# Replacements in an antibody Fv against a Microviridae nonstructural protein

The target is a nonstructural protein from unclassified Microviridae.

Target sequence: MRVQLFSVFDTKSRIYLAPFVARSQVDATRQIASSFRDPQMKDTPVGQNPEDFELFLVGSFDDESGDMSVCKPTFVANLGNLRDDSRGSTVSS

Starting Fv, with heavy (HC) and light (LC) chains each numbered sequentially: VH: EVQLVESGGGLVKPGGSLKLSCAASGFSFSDNLMSWVRQSPEKRLEWVATIFENGVLTYYPDSVKGRFTISRDNAKNTLYLQMSSLRSDDTAIYYCTRTEGRLNAMDYWGQGTILTVSS VL: DIVVTQSPKFMSTSAGDRVSITCKARQDIYTYINWYQQKPGQSPKLLIYRNSKRYTGVPDRFTGSGSGTDFTLTISSVQSEDVADYFCQQMLVDYTTFGAGTKLELK

The predicted pose of the binder on its target:
Amino acid sequence: MRVQLFSVFDTKSRIYLAPFVARSQVDATRQIASSFRDPQMKDTPVGQNPEDFELFLVGSFDDESGDMSVCKPTFVANLGNLRDDSRGSTVSS
Amino acid sequence: EVQLVESGGGLVKPGGSLKLSCAASGFSFSDNLMSWVRQSPEKRLEWVATIFENGVLTYYPDSVKGRFTISRDNAKNTLYLQMSSLRSDDTAIYYCTRTEGRLNAMDYWGQGTILTVSS
Amino acid sequence: DIVVTQSPKFMSTSAGDRVSITCKARQDIYTYINWYQQKPGQSPKLLIYRNSKRYTGVPDRFTGSGSGTDFTLTISSVQSEDVADYFCQQMLVDYTTFGAGTKLELK
Repeated sequence: MRVQLFSVFDTKSRIYLAPFVARSQVDATRQIASSFRDPQMKDTPVGQNPEDFELFLVGSFDDESGDMSVCKPTFVANLGNLRDDSRGSTVSS
Repeated sequence: EVQLVESGGGLVKPGGSLKLSCAASGFSFSDNLMSWVRQSPEKRLEWVATIFENGVLTYYPDSVKGRFTISRDNAKNTLYLQMSSLRSDDTAIYYCTRTEGRLNAMDYWGQGTILTVSS
Repeated sequence: DIVVTQSPKFMSTSAGDRVSITCKARQDIYTYINWYQQKPGQSPKLLIYRNSKRYTGVPDRFTGSGSGTDFTLTISSVQSEDVADYFCQQMLVDYTTFGAGTKLELK
């Protein structure tokens, strides 16, 4: 199966964080949305200012062949739009 | 100026095959995602294929998967769509589109080429 | 799989009016909406990307808004040149789908 590689871009520092794998963008965004429920997240830059962070697709990996491929960063989501409270009532970035 | 020029459309019988081309100019073709989007006679837009910059990632909806193949030749700045097992409901205007990854939106569209699938 | 529902299908209005077109996306995924304008006899043109960002050259009377599942394209003062079909697009990296379209006419 070919899994996708994602990275979070910090728009303030202009740095991409270490990439992580997910089977799809749906899984990647659910993992990130779920992380906002962690109490420790509220003390991090992501937890405090999620609108400053953007999720990108940056490549893929085939887990049968070991083939890794990169792509130009392709926008997926602003993390401010992945917080649970943004779905119903909060202003998106 | 960015230009996308599709060609290769025509009349084809059901079950037939046809290959579309899209000549690109005015931008760095190899730095951009490319897609095909079709518009039915009823004006409905349907995405039919996307290919990433180096050709490794390709994606299709179920309606065309297994029948259509997107490809690109970055040395010739040309996008292709190979179509087989054509059906009457493949009749449409086929547009070549460009997506710059940070936008992730189709910001340039060609004029389209017409495919008619009829007995 | 993914369906985006656009309404209304047809809208007849007067020049200078404010109009809104809505697009409803799937509840269980996070995504964003792009908006396109297609004038008669022309190819679609990008208006709004990533929910609310105006593409280059798009007049500021076009505004995109919304998040989650409910998205809106608003034209604050309709001009005669705005007679067109409008389409929303739900965008994923590996899949995309368009709304059924909205035809805007002037009375």

All structures and outcomes described here are computed predictions that have not been checked by experiment.

## HC S28T + HC E53D + LC L92G

Within the starting Fv, the HC S28T + HC E53D + LC L92G change increases predicted affinity for the target. In CDR-H2, HC Glu53 simply rests against target Lys72, whereas the shorter Asp53 also meets Cys71 and hydrogen bonds to the Lys72 backbone. HC position 28 makes no lasting contact as either residue.

In CDR-L3, removing the LC Leu92 side chain gives up most of its contact with target Gln25. However, LC Val93 now reaches target Val76 and LC Asp94 bonds to the Gln25 backbone, so glycine may let the loop settle differently. No single replacement can take the credit, and all three carry forward as the running best.

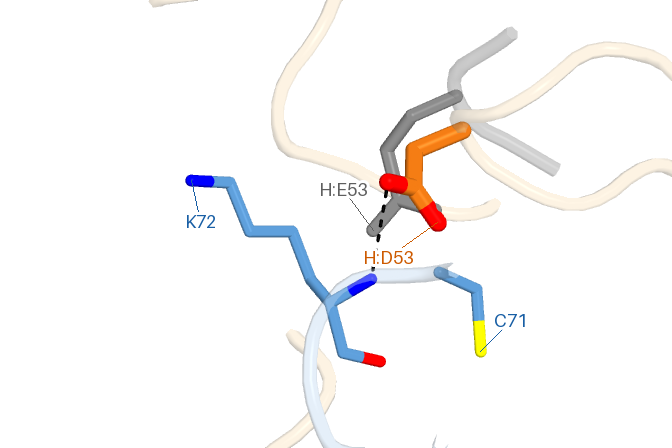
HC E53D, with the old side chain in gray, the new one in orange, and target Cys71 and Lys72 in blue. Each close-up shows one of several predicted models, with close polar atoms joined by dashes; a bond that most other predictions lack is treated as absent in the text.

## HC D31K

The HC D31K variant, built from the running best, is predicted to be a far weaker binder. HC Asp31 in CDR-H1 lies against target Lys72 and forms a salt bridge with it. Lysine would put two positive charges together there. Repulsion is the likely cause, although the variant has no reliable bound structure to inspect.

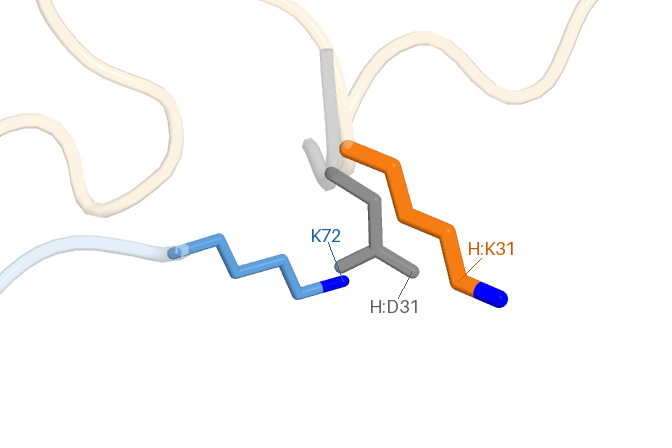
HC D31K beside target Lys72.

## HC V56Q

When introduced into the running best, HC V56Q has essentially no effect on predicted binding. HC Val56 in CDR-H2 touches target Ser69. Glutamine keeps that contact and extends to target Arg2, packing against it and forming a hydrogen bond. The new bond may only repay the cost of desolvating and ordering a flexible side chain. Valine stays.

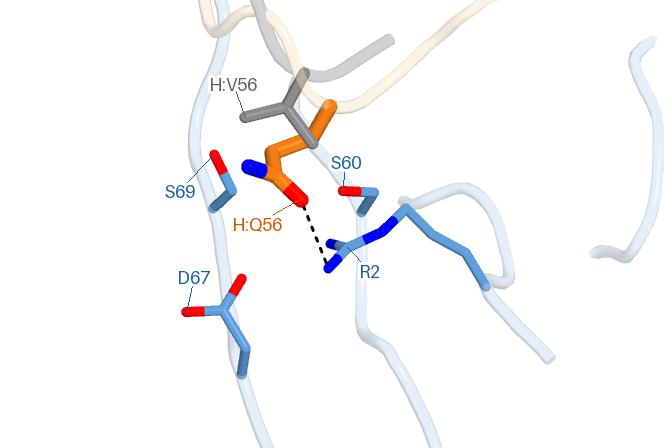
HC V56Q with target Arg2, Ser60, Asp67 and Ser69.

## HC G101A

The HC G101A change sharply decreases predicted affinity. HC Gly101 in CDR-H3 makes a backbone-to-backbone hydrogen bond with target Phe75, and with alanine the complex can no longer be modelled with confidence. Such a bond brings the two main chains close, so even a methyl group may crowd the site or disfavor a conformation that glycine adopts easily.

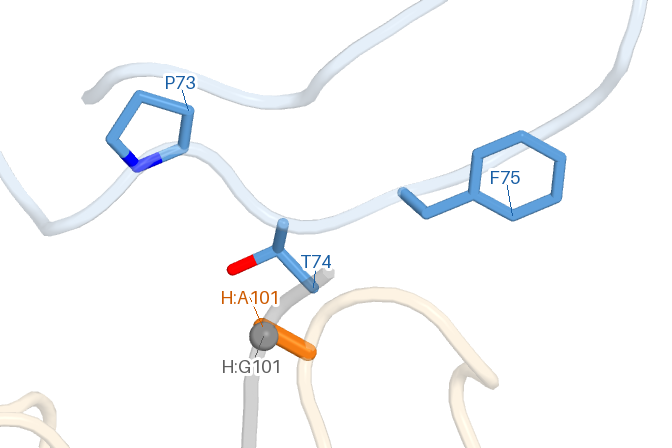
HC G101A with target Pro73, Thr74 and Phe75.

## HC D53I + LC D94Y + LC Y95L

Built from the running best, HC D53I + LC D94Y + LC Y95L is expected to be much the weaker binder. Isoleucine cannot reproduce the hydrogen bond from HC Asp53 to the target Lys72 backbone. Tyrosine puts a bulky ring where LC Asp94 bonds to target Gln4 and the Gln25 backbone, while LC Tyr95 only grazes target Gln25 and Val26. The new binding geometry is uncertain, and this design alone cannot apportion the loss.

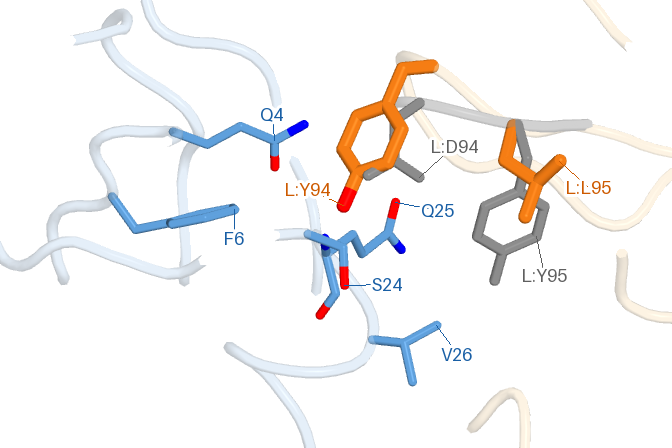
LC D94Y + LC Y95L laid onto the earlier design's pose, with target Gln4, Phe6, Ser24, Gln25 and Val26.

## HC F52P + HC L57V + HC R102F

Introducing HC F52P + HC L57V + HC R102F severely impairs predicted binding. In the running best, HC Phe52 covers target Leu57, Cys71 and Thr74, and HC Leu57 rests on target Ser60. HC Arg102 hydrogen bonds to target Tyr16, pairs with Glu54 and lies against Phe56.

The variant yields no trustworthy pose. Proline removes an aromatic surface and could distort CDR-H2, valine shortens a contact, and phenylalanine lacks arginine's polar groups. Any of these could contribute.

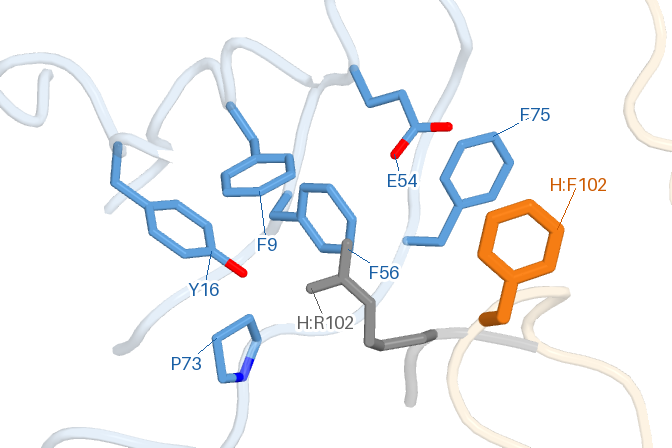
HC R102F laid onto the earlier design's pose, with target residues including Tyr16, Glu54, Phe56 and Phe75.

## HC D53I

On its own, the HC D53I change greatly decreases predicted affinity. HC Asp53 sits against target Cys71 and Lys72 and bonds to the latter's backbone, but the isoleucine variant cannot be placed reliably. A branched, nonpolar side chain would probably leave that backbone group without a partner. This replacement could account for the loss in the earlier design containing it, though that does not clear the other two.

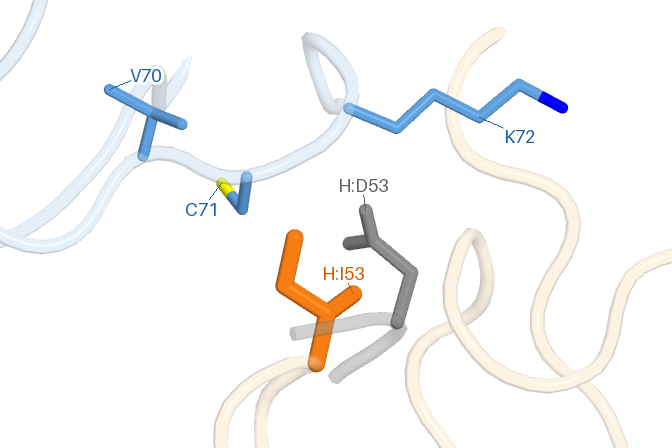
HC D53I with target Val70, Cys71 and Lys72.

## LC Y95L

The LC Y95L variant is predicted to be neither stronger nor weaker than the running best. LC Tyr95 in CDR-L3 just brushes target Gln25 and Val26, and leucine brushes only Val26. With so little contact at stake, the ring and its hydroxyl appear dispensable. The replacement is not carried forward.

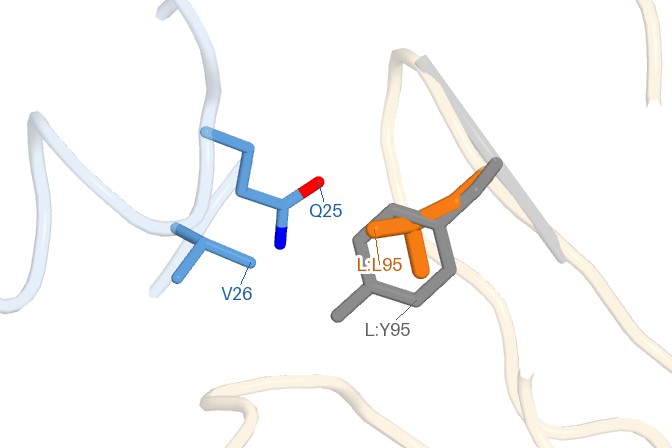
LC Y95L beside target Gln25 and Val26.

## HC L33A

When introduced into the running best, HC L33A improves predicted binding. HC Leu33 in CDR-H1 touches target Thr74, whereas alanine makes no persistent contact. Elsewhere, HC Asn54 gains packing against target Ser69 as HC Val56 loses it, and LC Tyr30 gains packing against target Asn81. The lost leucine contact does not itself explain the gain, but less bulk may let the Fv seat more comfortably. This design becomes the running best.

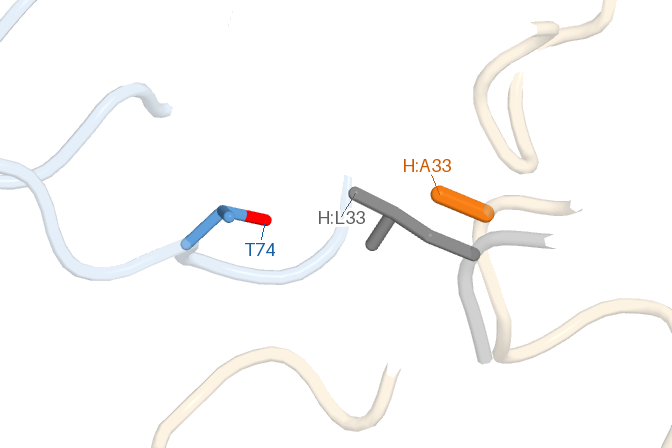
HC L33A beside target Thr74.

## LC Y30V

The LC Y30V change increases computed affinity for the target. LC Tyr30 in CDR-L1 lies against the helical target residues Asn81 and Leu82 and hydrogen bonds to Asn81. Valine keeps only the Leu82 contact, so the contacts alone do not account for the improvement. Perhaps a compact hydrophobic group fits against leucine without the cost of accommodating a large ring. Val30 joins the running best.

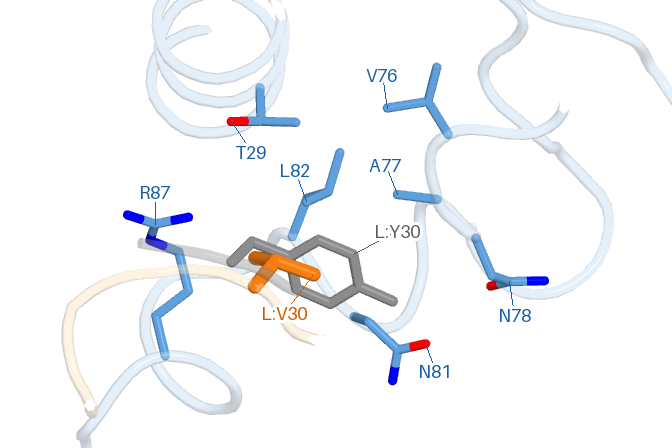
LC Y30V with target residues including Asn78, Asn81, Leu82 and Arg87.

## LC D94E

Built from this running best, the LC D94E variant is expected to bind about equally well. LC Asp94 rests on target Gln25 and hydrogen bonds to its backbone and to Gln4. Glutamate preserves all of this and adds packing against target Gln4 and Ser24. The carboxylate seems to be what matters, with either length acceptable. Aspartate stays.

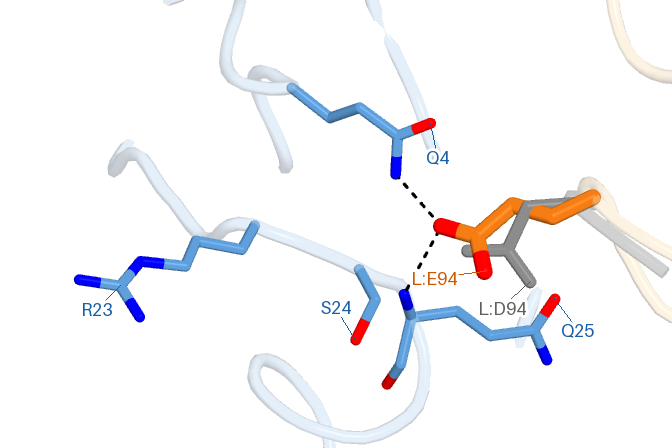
LC D94E with target Gln4, Arg23, Ser24 and Gln25.

## LC D94R

Introducing LC D94R strongly impairs modelled binding. The aspartate's bonds to target Gln4 and Gln25 give way to a bond from arginine to the target Arg23 backbone. Next door, LC Val93 loses target Thr74 and Val76. CDR-H2 contacts shift too: HC Asn54 trades target Cys71 for a bond to the Val70 backbone, and HC Val56 regains target Ser69. A long, positive hydrogen bond donor apparently cannot stand in for an acidic acceptor here.

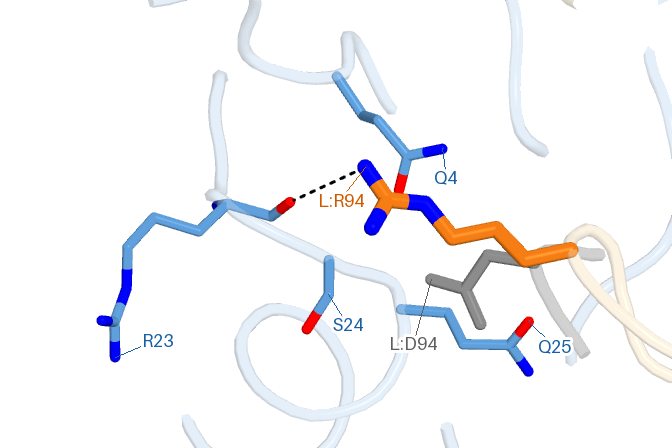
LC D94R with target Gln4, Arg23, Ser24 and Gln25.

## LC Y32W

The LC Y32W change decreases predicted affinity. LC Tyr32 in CDR-L1 lies against target Phe75 and Ala77 and hydrogen bonds to Asn81 and the Asn78 backbone. Tryptophan contacts target Phe75 and Val76 but makes neither bond, and HC Asn54 loses target Cys71. Tyrosine probably suits this spot because it combines a ring for the nonpolar patch with a hydroxyl for its polar edge.

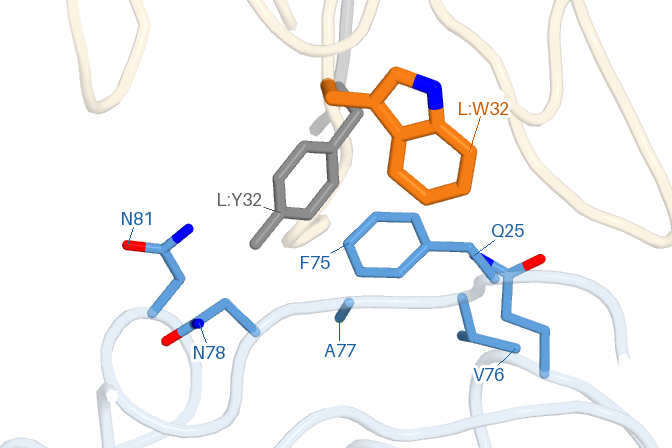
LC Y32W with target residues including Phe75, Val76, Ala77, Asn78 and Asn81.

## LC V93D

The LC V93D variant is predicted to be a weaker binder than the running best. LC Val93 nestles among target Gln25, Leu57, Thr74 and Val76, with its backbone bonded to Gln25. Aspartate gives up these contacts and touches target Val26 instead, while LC Asp94 loses its bond to target Gln4. Burying a charge against this largely nonpolar patch is probably too costly.

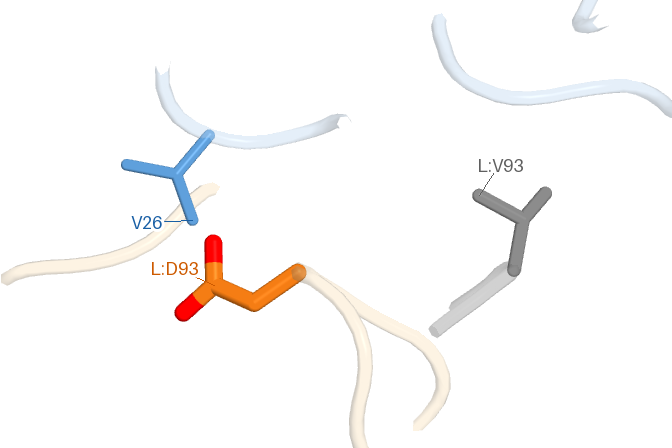
LC V93D beside target Val26, with the old binder laid onto the new pose.

## HC R102E

When introduced into the running best, HC R102E has no appreciable effect on predicted binding. HC Arg102 engages target Tyr16, Glu54 and Phe56, whereas glutamate merely skims target Pro73 and Phe75. The contacts do not explain why losing a salt bridge and a hydrogen bond costs so little, although such interactions can be worth little when water competes for them. Arginine stays.

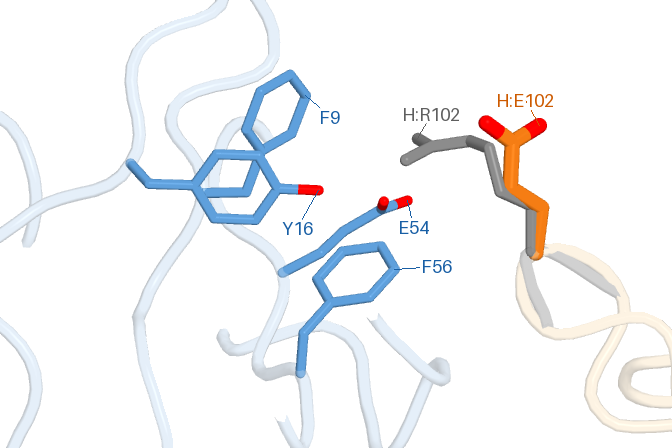
HC R102E with target Phe9, Tyr16, Glu54 and Phe56.

## HC D53W + HC N104A + LC G92Q

The HC D53W + HC N104A + LC G92Q change greatly decreases computed affinity. HC Trp53 still contacts target Cys71 and Lys72 but lacks aspartate's bond to the backbone. In CDR-H3, HC Ala104 still touches target Phe75 but loses asparagine's bond to that residue's backbone and its contact with Thr74. LC Gln92, like glycine, hardly reaches target Gln25.

HC Asn54 and LC Val93 also lose some packing, though Asn54 gains a bond to target Ser69. The missing bonds to the target backbone are a plausible cause, but the replacements cannot be separated here.

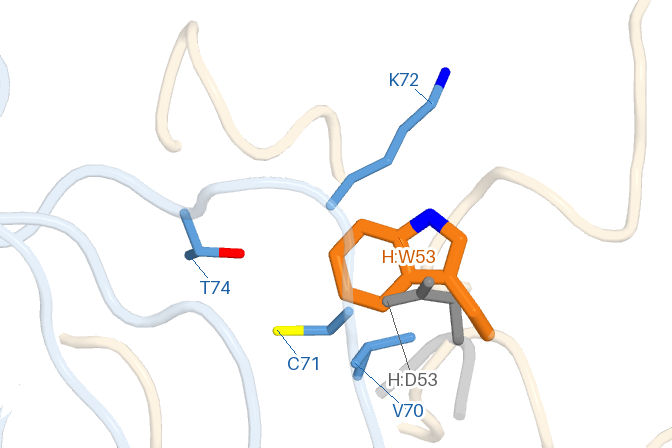
HC D53W with target Val70, Cys71, Lys72 and Thr74.

## HC D31N + HC L57H + LC D94R

Built from the running best, HC D31N + HC L57H + LC D94R is predicted to bind far more weakly. HC Asn31 stays against target Lys72 without aspartate's salt bridge. HC His57 keeps leucine's contacts with target Gly59 and Ser60 and adds a bond to Ser60. LC Arg94 scarcely touches target Gln4 and Gln25, losing the bonds to both. Since LC D94R alone causes a large predicted loss, the effects of the HC replacements remain unresolved.

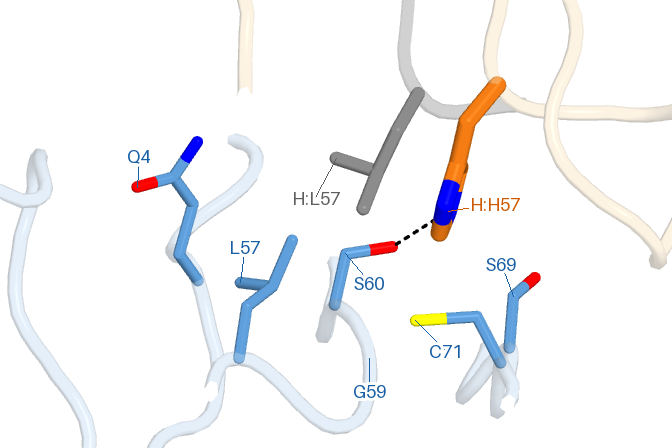
HC L57H with target residues including Gln4, Leu57, Gly59 and Ser60.

## HC S28T + HC L33A + HC E53D + LC Y30V + LC L92G

The best design overall carries these five replacements. It is predicted to bind far better than the starting Fv, and its interface is modelled with confidence.

Final sequence: VH: EVQLVESGGGLVKPGGSLKLSCAASGFTFSDNAMSWVRQSPEKRLEWVATIFDNGVLTYYPDSVKGRFTISRDNAKNTLYLQMSSLRSDDTAIYYCTRTEGRLNAMDYWGQGTILTVSS VL: DIVVTQSPKFMSTSAGDRVSITCKARQDIVTYINWYQQKPGQSPKLLIYRNSKRYTGVPDRFTGSGSGTDFTLTISSVQSEDVADYFCQQMGVDYTTFGAGTKLELK

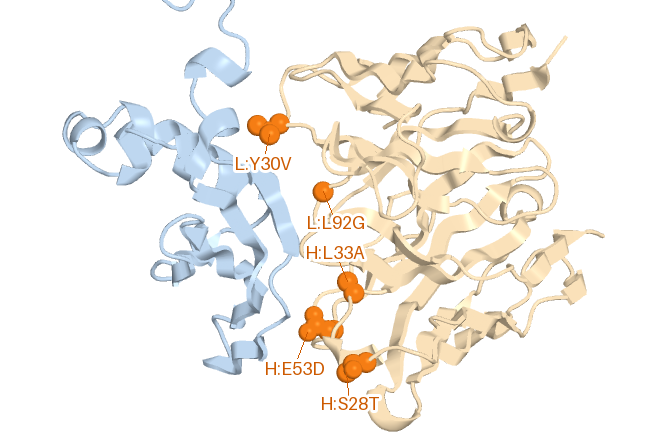
The final complex, with the target in pale blue, the binder in pale orange and the side chains that differ from the start as orange spheres.

## What the target wants from a binder

The predictions favor a heavy chain that follows the target backbone from Cys71 to Phe75. That means HC Asp31 pairing with target Lys72, HC Asp53 bonding to its backbone, and HC Gly101 approaching target Phe75. Aromatic HC Phe52 and polar HC Asn104 also look worth keeping, though they change only in combinations.

On the light chain, the predictions favor nonpolar Val93 against target Leu57 and Val76, an acidic LC residue 94 for target Gln4 and Gln25, and LC Tyr32 for both packing and hydrogen bonds. The smaller HC Ala33 and LC Val30 are preferred despite making fewer contacts themselves. HC positions 56 and 102 and LC position 95 tolerate the single replacements tried.

The predictions argue against a positive charge at HC 31 or LC 94, a bulky hydrophobic group at HC 53, even a methyl at HC 101, an acid at LC 93 and tryptophan at LC 32.